A tryptophan on a helix of the target, a DUF4281 domain-containing protein from Actinomycetota, was the most distinctive residue at the site of this 68-residue minibinder. Every structure and outcome here was computed rather than measured.

Target: MENVSTEAPTWKPMSDTERTAFSVLSATTAPVWLAMIVAPRSRLTAALVRWSTPLSFGLGAAYVGFLGASAVRGASEGEGLPRFDDPDALRAGLSTPTAFLAGWTHYLVFDLLVGRTIHEYALSRGRTARISLLLTWWAGPAGVTLHLLDRLRRRERSG

Starting binder: DDEDDEERDAELTGELVALTIYLGPNEDDDIDPEEREEFIAAALEIAEDTKNPNIAIFAGLLAAIAAD

Here is the predicted structure of the unmutated complex.
């Protein structure tokens, strides 16, 4: 069985419902990010940050739903669960609409929680972290790195 | 040409990342006012030069934060 397919993976287009889910999920976190970046000390921002807790629970539930739907669809099509030790199989599995939505939701939840952590840490120190938050919102790990570098620089100056 | 646009977007993204990495650690510190104005101008130039709305929004927000 050495006939490896050379065809590119076929992308199934998202249904209208799946496109709507993507848009709604993405839109729900944006106000929290904008508030933390534009007006970190305002009462509205504090309220939105508190609201991000139930939002994160909702996104977590959506993630589990998308993951479950992806698993059921894979089983009904005669496919086993993705092999975690086979990156090509894993990549192909993640390209399906429901698995993609699970991955997207996963990113939104963890990115927001990290952003919230950065925001609250800065406020506890009497500061803001607006540029780190901007970078975290658009490029998660890069923003975390910037935040950590800023913390190291400040310790060096105060030490 | 789409390839030229993608290459330009990558170039502008790289410049934007470099500005962000420099400004982030110095956000609340005293930096040379002339240097701050240079970074603000660079970010605004990126926002005006790009056809990519995501790059424009990021650059505009960065400039606004630095100017505040």

That tryptophan, W138, lay beside the target's I131, L134 and L135, facing the binder's third helix. The binder's first helix and following loop reached target L146, R130, R153 and R154. Each variant was compared with the parent, the best design up to then.

## Position 58

Given F to Y at position 58, the model expected improved binding, and this variant became the parent. Both rings packed against target L134, L135 and W138 from the third helix. Tyrosine kept the aromatic surface and added a hydroxyl, but the contacts did not explain the gain.

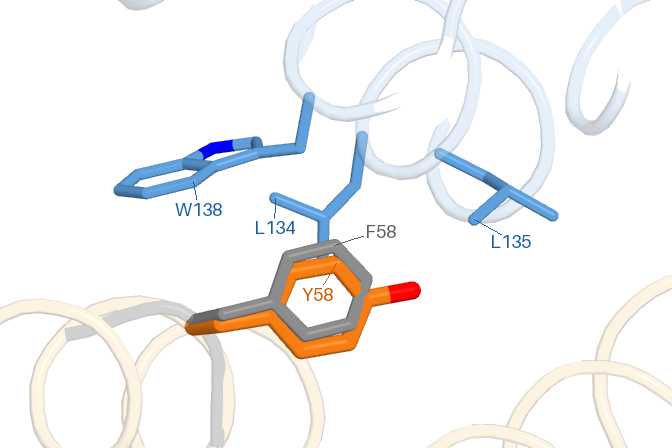
F to Y at position 58 beside target L134, L135 and W138, with the old side chain gray, the new one orange and target residues blue. The close-ups each come from a single predicted structure, whose polar contacts are dashed; the text counts only contacts that most of the models share.

## Positions 25 and 57

Introducing P to L at position 25 and I to M at position 57 raised predicted affinity, and both were carried forward. In the first helix, proline had rested on target L146 and R153; leucine covered L146, L149 and D150 and kept the backbone hydrogen bond to R153. In the third helix, isoleucine had only grazed target W138, whereas methionine lay against W137 and W138. Either substitution could have helped.

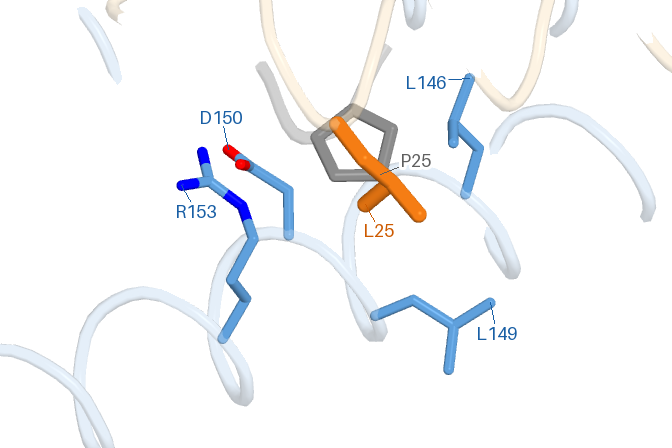
P to L at position 25, with target L146, L149, D150 and R153.

## Position 68

In silico, D to V at position 68 lowered affinity. The terminal aspartate had formed a salt bridge with target R130, which valine merely brushed. Binder M57 also lost target W137, and binder I65 lost I131. The missing charge pair was the likeliest cause.

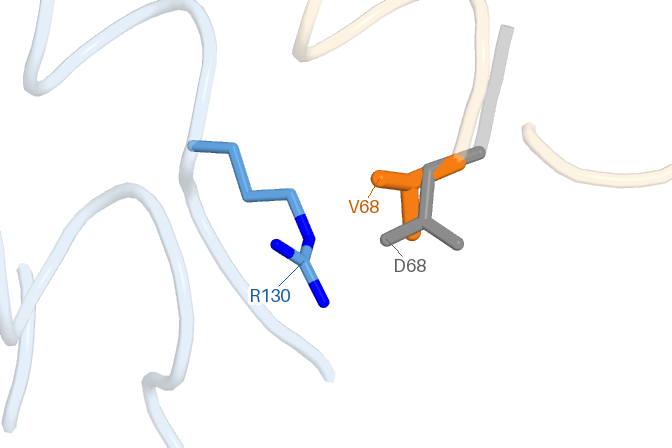
D to V at position 68, with target R130.

## Position 58 again

The variant with Y to K at position 58 was predicted to be strongly affinity-lowering. No reliable bound arrangement emerged. A flexible, charged lysine was presumably a poor replacement for a ring against the nonpolar target L134, L135 and W138.

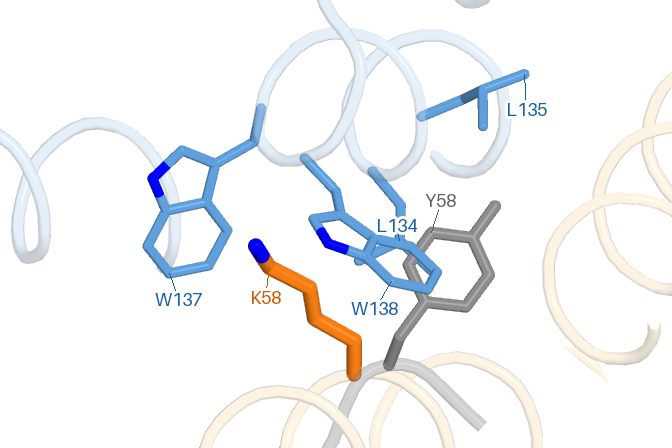
Y to K at position 58, with target L134, L135, W137 and W138.

## Position 25

Once L to A at position 25 was introduced, the modelled interaction weakened. The backbone hydrogen bond to target R153 survived, but packing on L146, L149 and D150 vanished, and binder L62 lost target I131. Alanine was apparently too short to cover this patch.

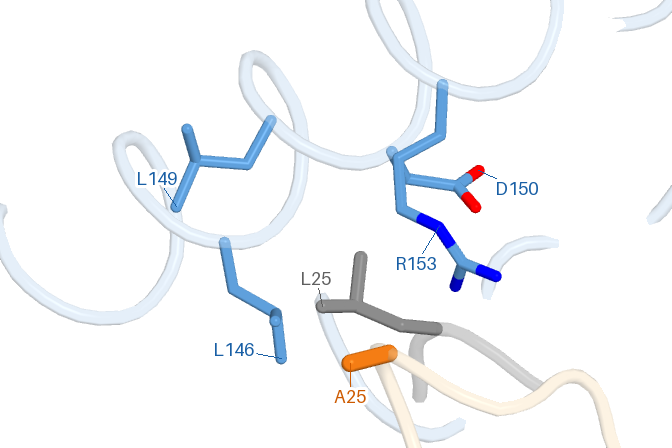
L to A at position 25, with target L146, L149, D150 and R153.

## Position 65

With I to L at position 65, predicted affinity held steady, and the parent stayed. Both isomers packed from the third helix onto target I37, R130, I131 and L134, suggesting that nonpolar bulk mattered more than branching. Binder L62 lost target I131 without evident cost.

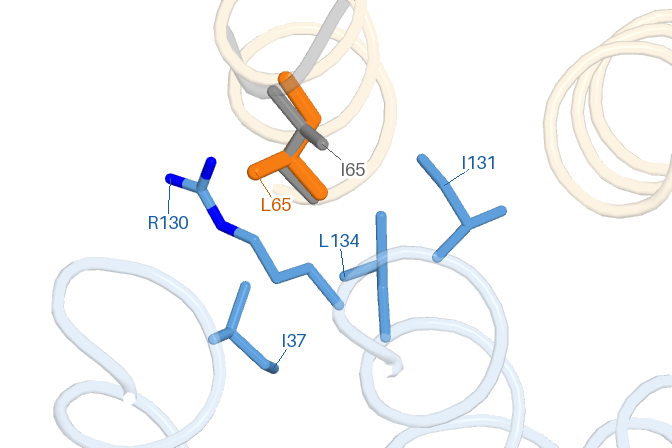
I to L at position 65, with target I37, R130, I131 and L134.

## Position 20

Given T to V at position 20, the model expected greatly diminished binding and could not place the binder with confidence. Threonine, in the first helix, had packed on target L135. Valine is nearly the same shape, so the missing hydroxyl may have mattered, but the contacts did not show how.

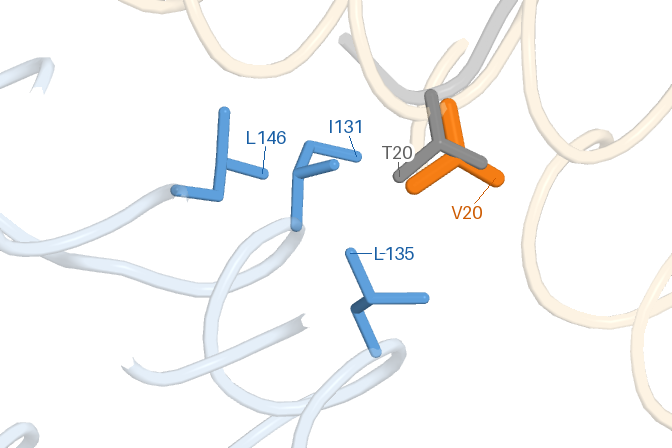
T to V at position 20, with target I131, L135 and L146.

## Position 62

Introducing L to I at position 62 lowered predicted affinity. Leucine had reached both target I131 and L134 from the third helix; isoleucine kept only L134, and binder I65 lost its own contact with L134. Branching next to the backbone probably disturbed the local fit.

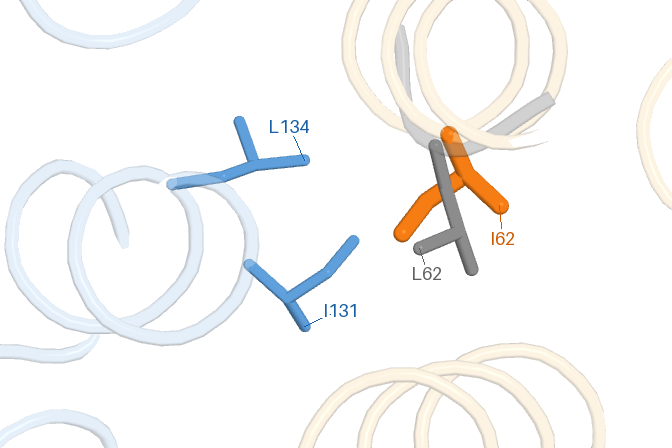
L to I at position 62, with target I131 and L134.

## Position 29

In silico, D to E at position 29 left affinity about the same, and it was not adopted. In this parent the loop aspartate paired with target R157, as did glutamate, while binder D68 gained packing on target R130. A flexible arginine could presumably accommodate either length of acid.

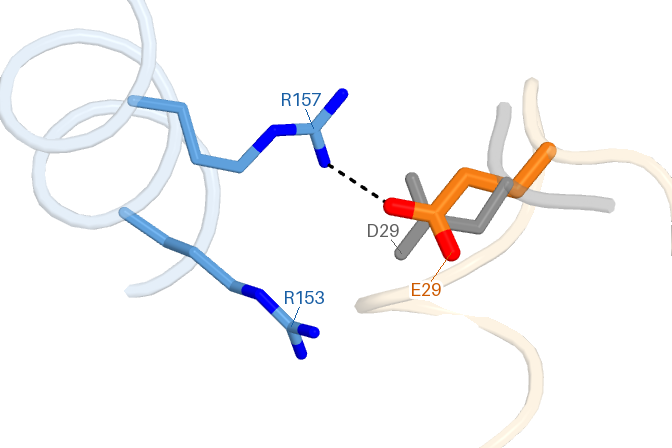
D to E at position 29, with target R153 and R157.

## Positions 57 and 61

The variant with M to I at position 57 and L to V at position 61 was predicted to be affinity-lowering. Isoleucine kept target W138 but lost W137, valine still touched L134 as leucine had, and binder D68 gained packing on target R130. Both new residues are shorter and less favorable in helices, so either could have been responsible.

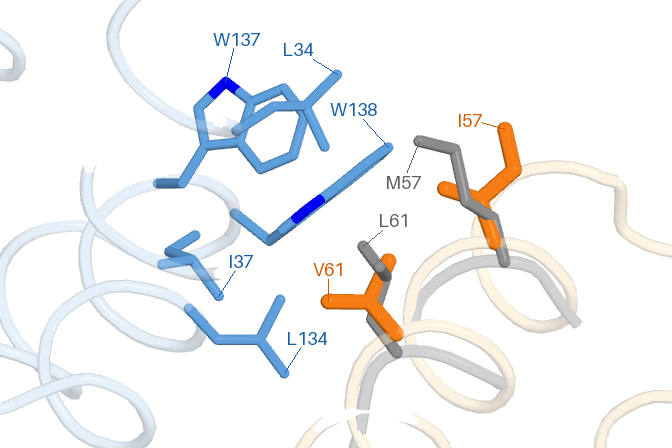
M to I at position 57 and L to V at position 61, with target L34, I37, L134, W137 and W138.

## Position 57

Once M to L at position 57 was introduced, the modelled interaction persisted essentially unaltered, so methionine stayed. Leucine packed on target W138 without reaching W137, suggesting that the second tryptophan contributed little.

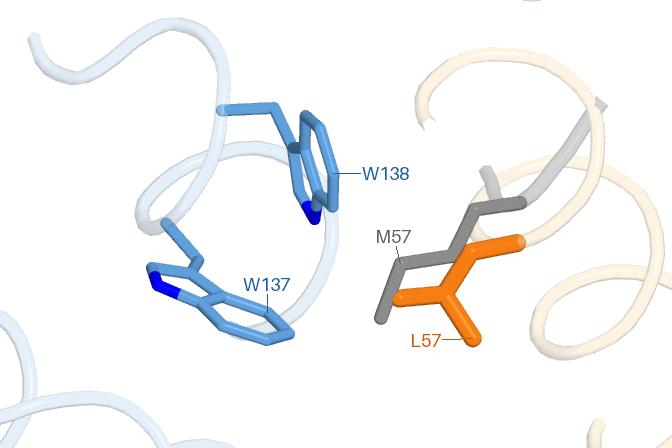
M to L at position 57, with target W137 and W138.

## Position 61

With L to Q at position 61, predicted affinity rose, and this variant became the parent. Glutamine preserved leucine's packing on target L134 and added a hydrogen bond to W138, whose ring NH can donate to an amide oxygen. That bond plausibly helped, although binder E27 also gained one to target T128. Binder M57 lost target W137.

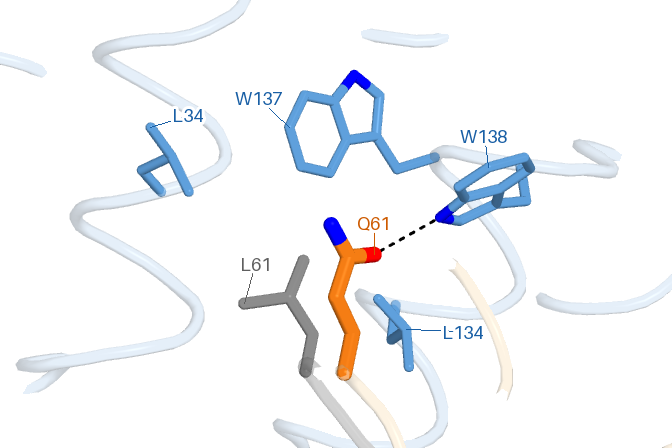
L to Q at position 61, with target L34, L134, W137 and W138.

## Positions 24 and 62

Given G to I at position 24 and L to V at position 62, the model expected far weaker binding and found no dependable pose. Glycine, in the first helix, had lightly touched target I131, L146 and D150, perhaps leaving no room for isoleucine. Valine may also have spoiled leucine's fit against target I131 and L134. The effects could not be separated.

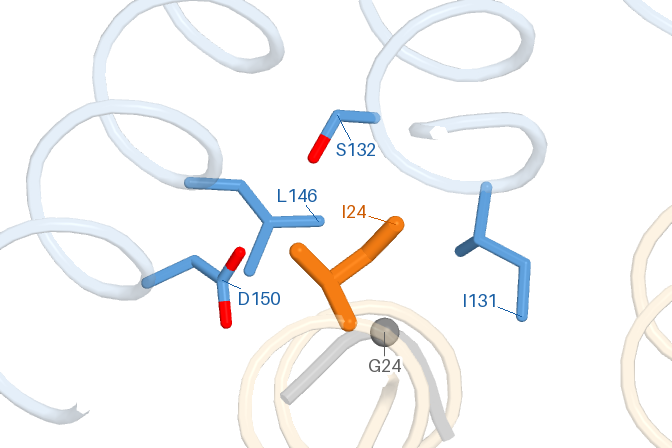
G to I at position 24, laid onto the parent's pose, with target I131, S132, L146 and D150.

## Position 65 again

Introducing I to D at position 65 sharply lowered predicted affinity and left the binder's placement uncertain. Isoleucine had sat among target I37, R130, I131 and L134. Despite the nearby arginine, a short acid probably paid heavily for shedding water in a mostly nonpolar patch.

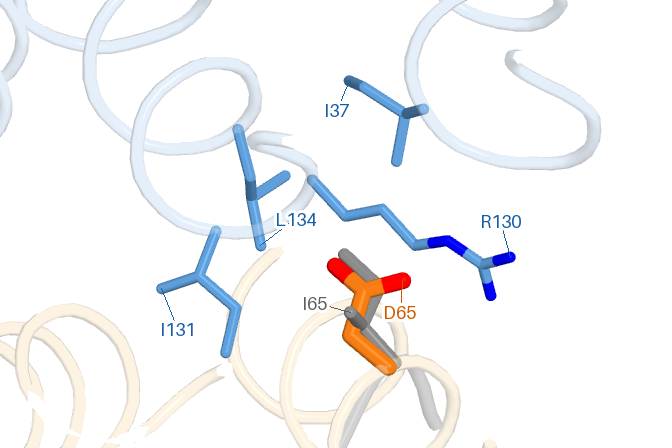
I to D at position 65, with target I37, R130, I131 and L134.

## Position 27

In silico, E to K at position 27 greatly reduced affinity, with no convincing complex. The loop glutamate had hydrogen bonded to target T128 and the backbone of R130 and I131, while packing on A129 and R130. Lysine cannot accept such bonds from backbone NH groups, and nearby arginines likely repelled it.

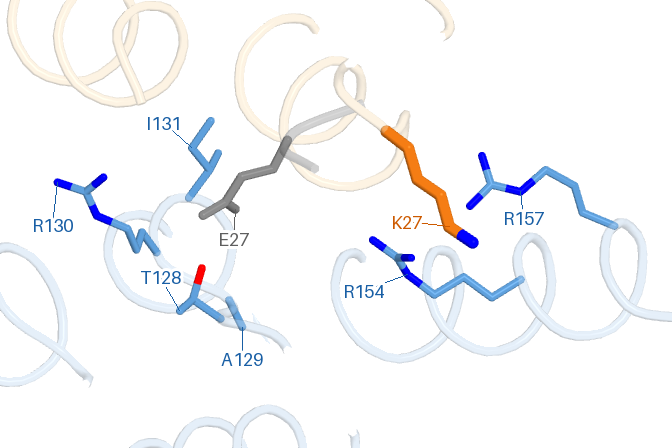
E to K at position 27, laid onto the parent's pose, with target T128, A129, R130, I131, R154 and R157.

## Positions 62 and 68

The variant with L to Y at position 62 and D to L at position 68 was predicted to be severely affinity-lowering and had no trustworthy pose. Tyrosine may have crowded target I131 and L134, where leucine had fitted, while the new terminal leucine could not form aspartate's salt bridge with R130. Neither could be blamed alone.

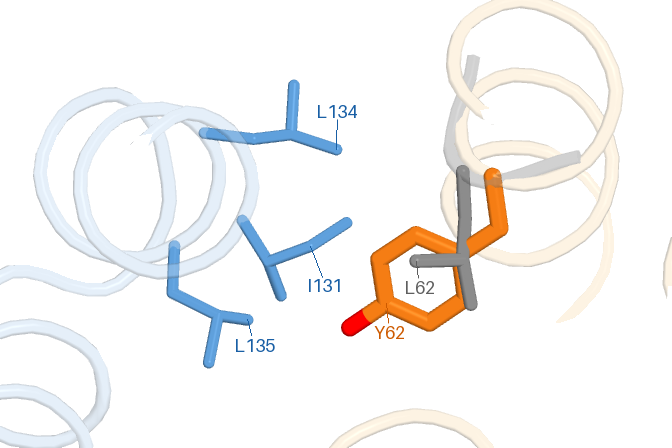
L to Y at position 62, with target I131, L134 and L135.

## Position 28

Once D to N at position 28 was introduced, the modelled interaction strengthened, and the substitution was kept. The loop aspartate had paired with target R154; asparagine instead packed on R127 and hydrogen bonded to the T128 backbone. Binder D29 took over R154, binder D68 gained packing on target R130, and binder L62 lost target L134. The loop apparently gained a new attachment while still satisfying the arginine.

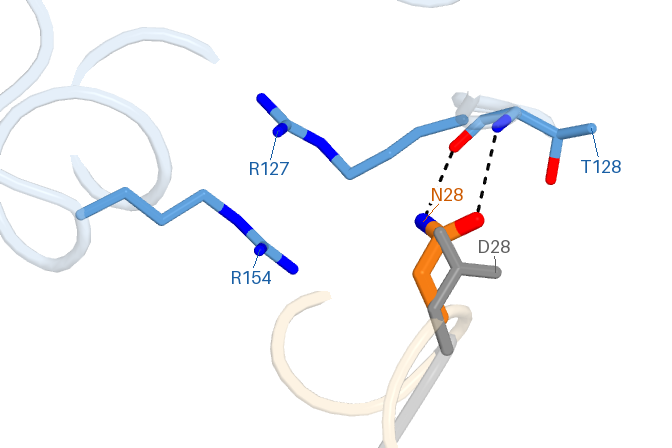
D to N at position 28, with target R127, T128 and R154.

## What the target favored

That variant was the best overall, with a confidently modelled interface and far better predicted binding than the start. It carried P to L at position 25, D to N at 28, I to M at 57, F to Y at 58 and L to Q at 61.

Final binder: DDEDDEERDAELTGELVALTIYLGLNENDDIDPEEREEFIAAALEIAEDTKNPNIAMYAGQLAAIAAD

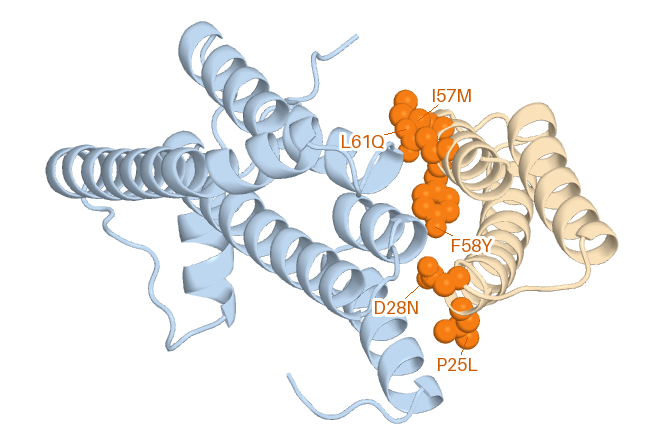
The final complex, with the target pale blue, the binder pale orange and side chains differing from the start as orange spheres.

On the binder's third helix, the predictions favored tyrosine at 58 against target L134, L135 and W138, methionine or leucine at 57 against W138, and glutamine at 61 to hydrogen bond with that ring. Leucine suited 62, and isoleucine or leucine suited 65. On the first helix, they favored threonine at 20 and leucine at 25 over target L146 and L149; glycine was the cautious choice at 24, which was never changed alone.

The target's polar edge called for glutamate at binder position 27 for backbone hydrogen bonds, asparagine at 28, either acid at 29 for the nearby arginines, and aspartate at 68 for target R130. The predictions argued against charges in the nonpolar patch at 58 and 65, reversing the charge at 27, shrinking 25 to alanine or removing the acid at 68. Even conservative swaps, to valine at 20 or isoleucine at 62, were predicted to cost affinity.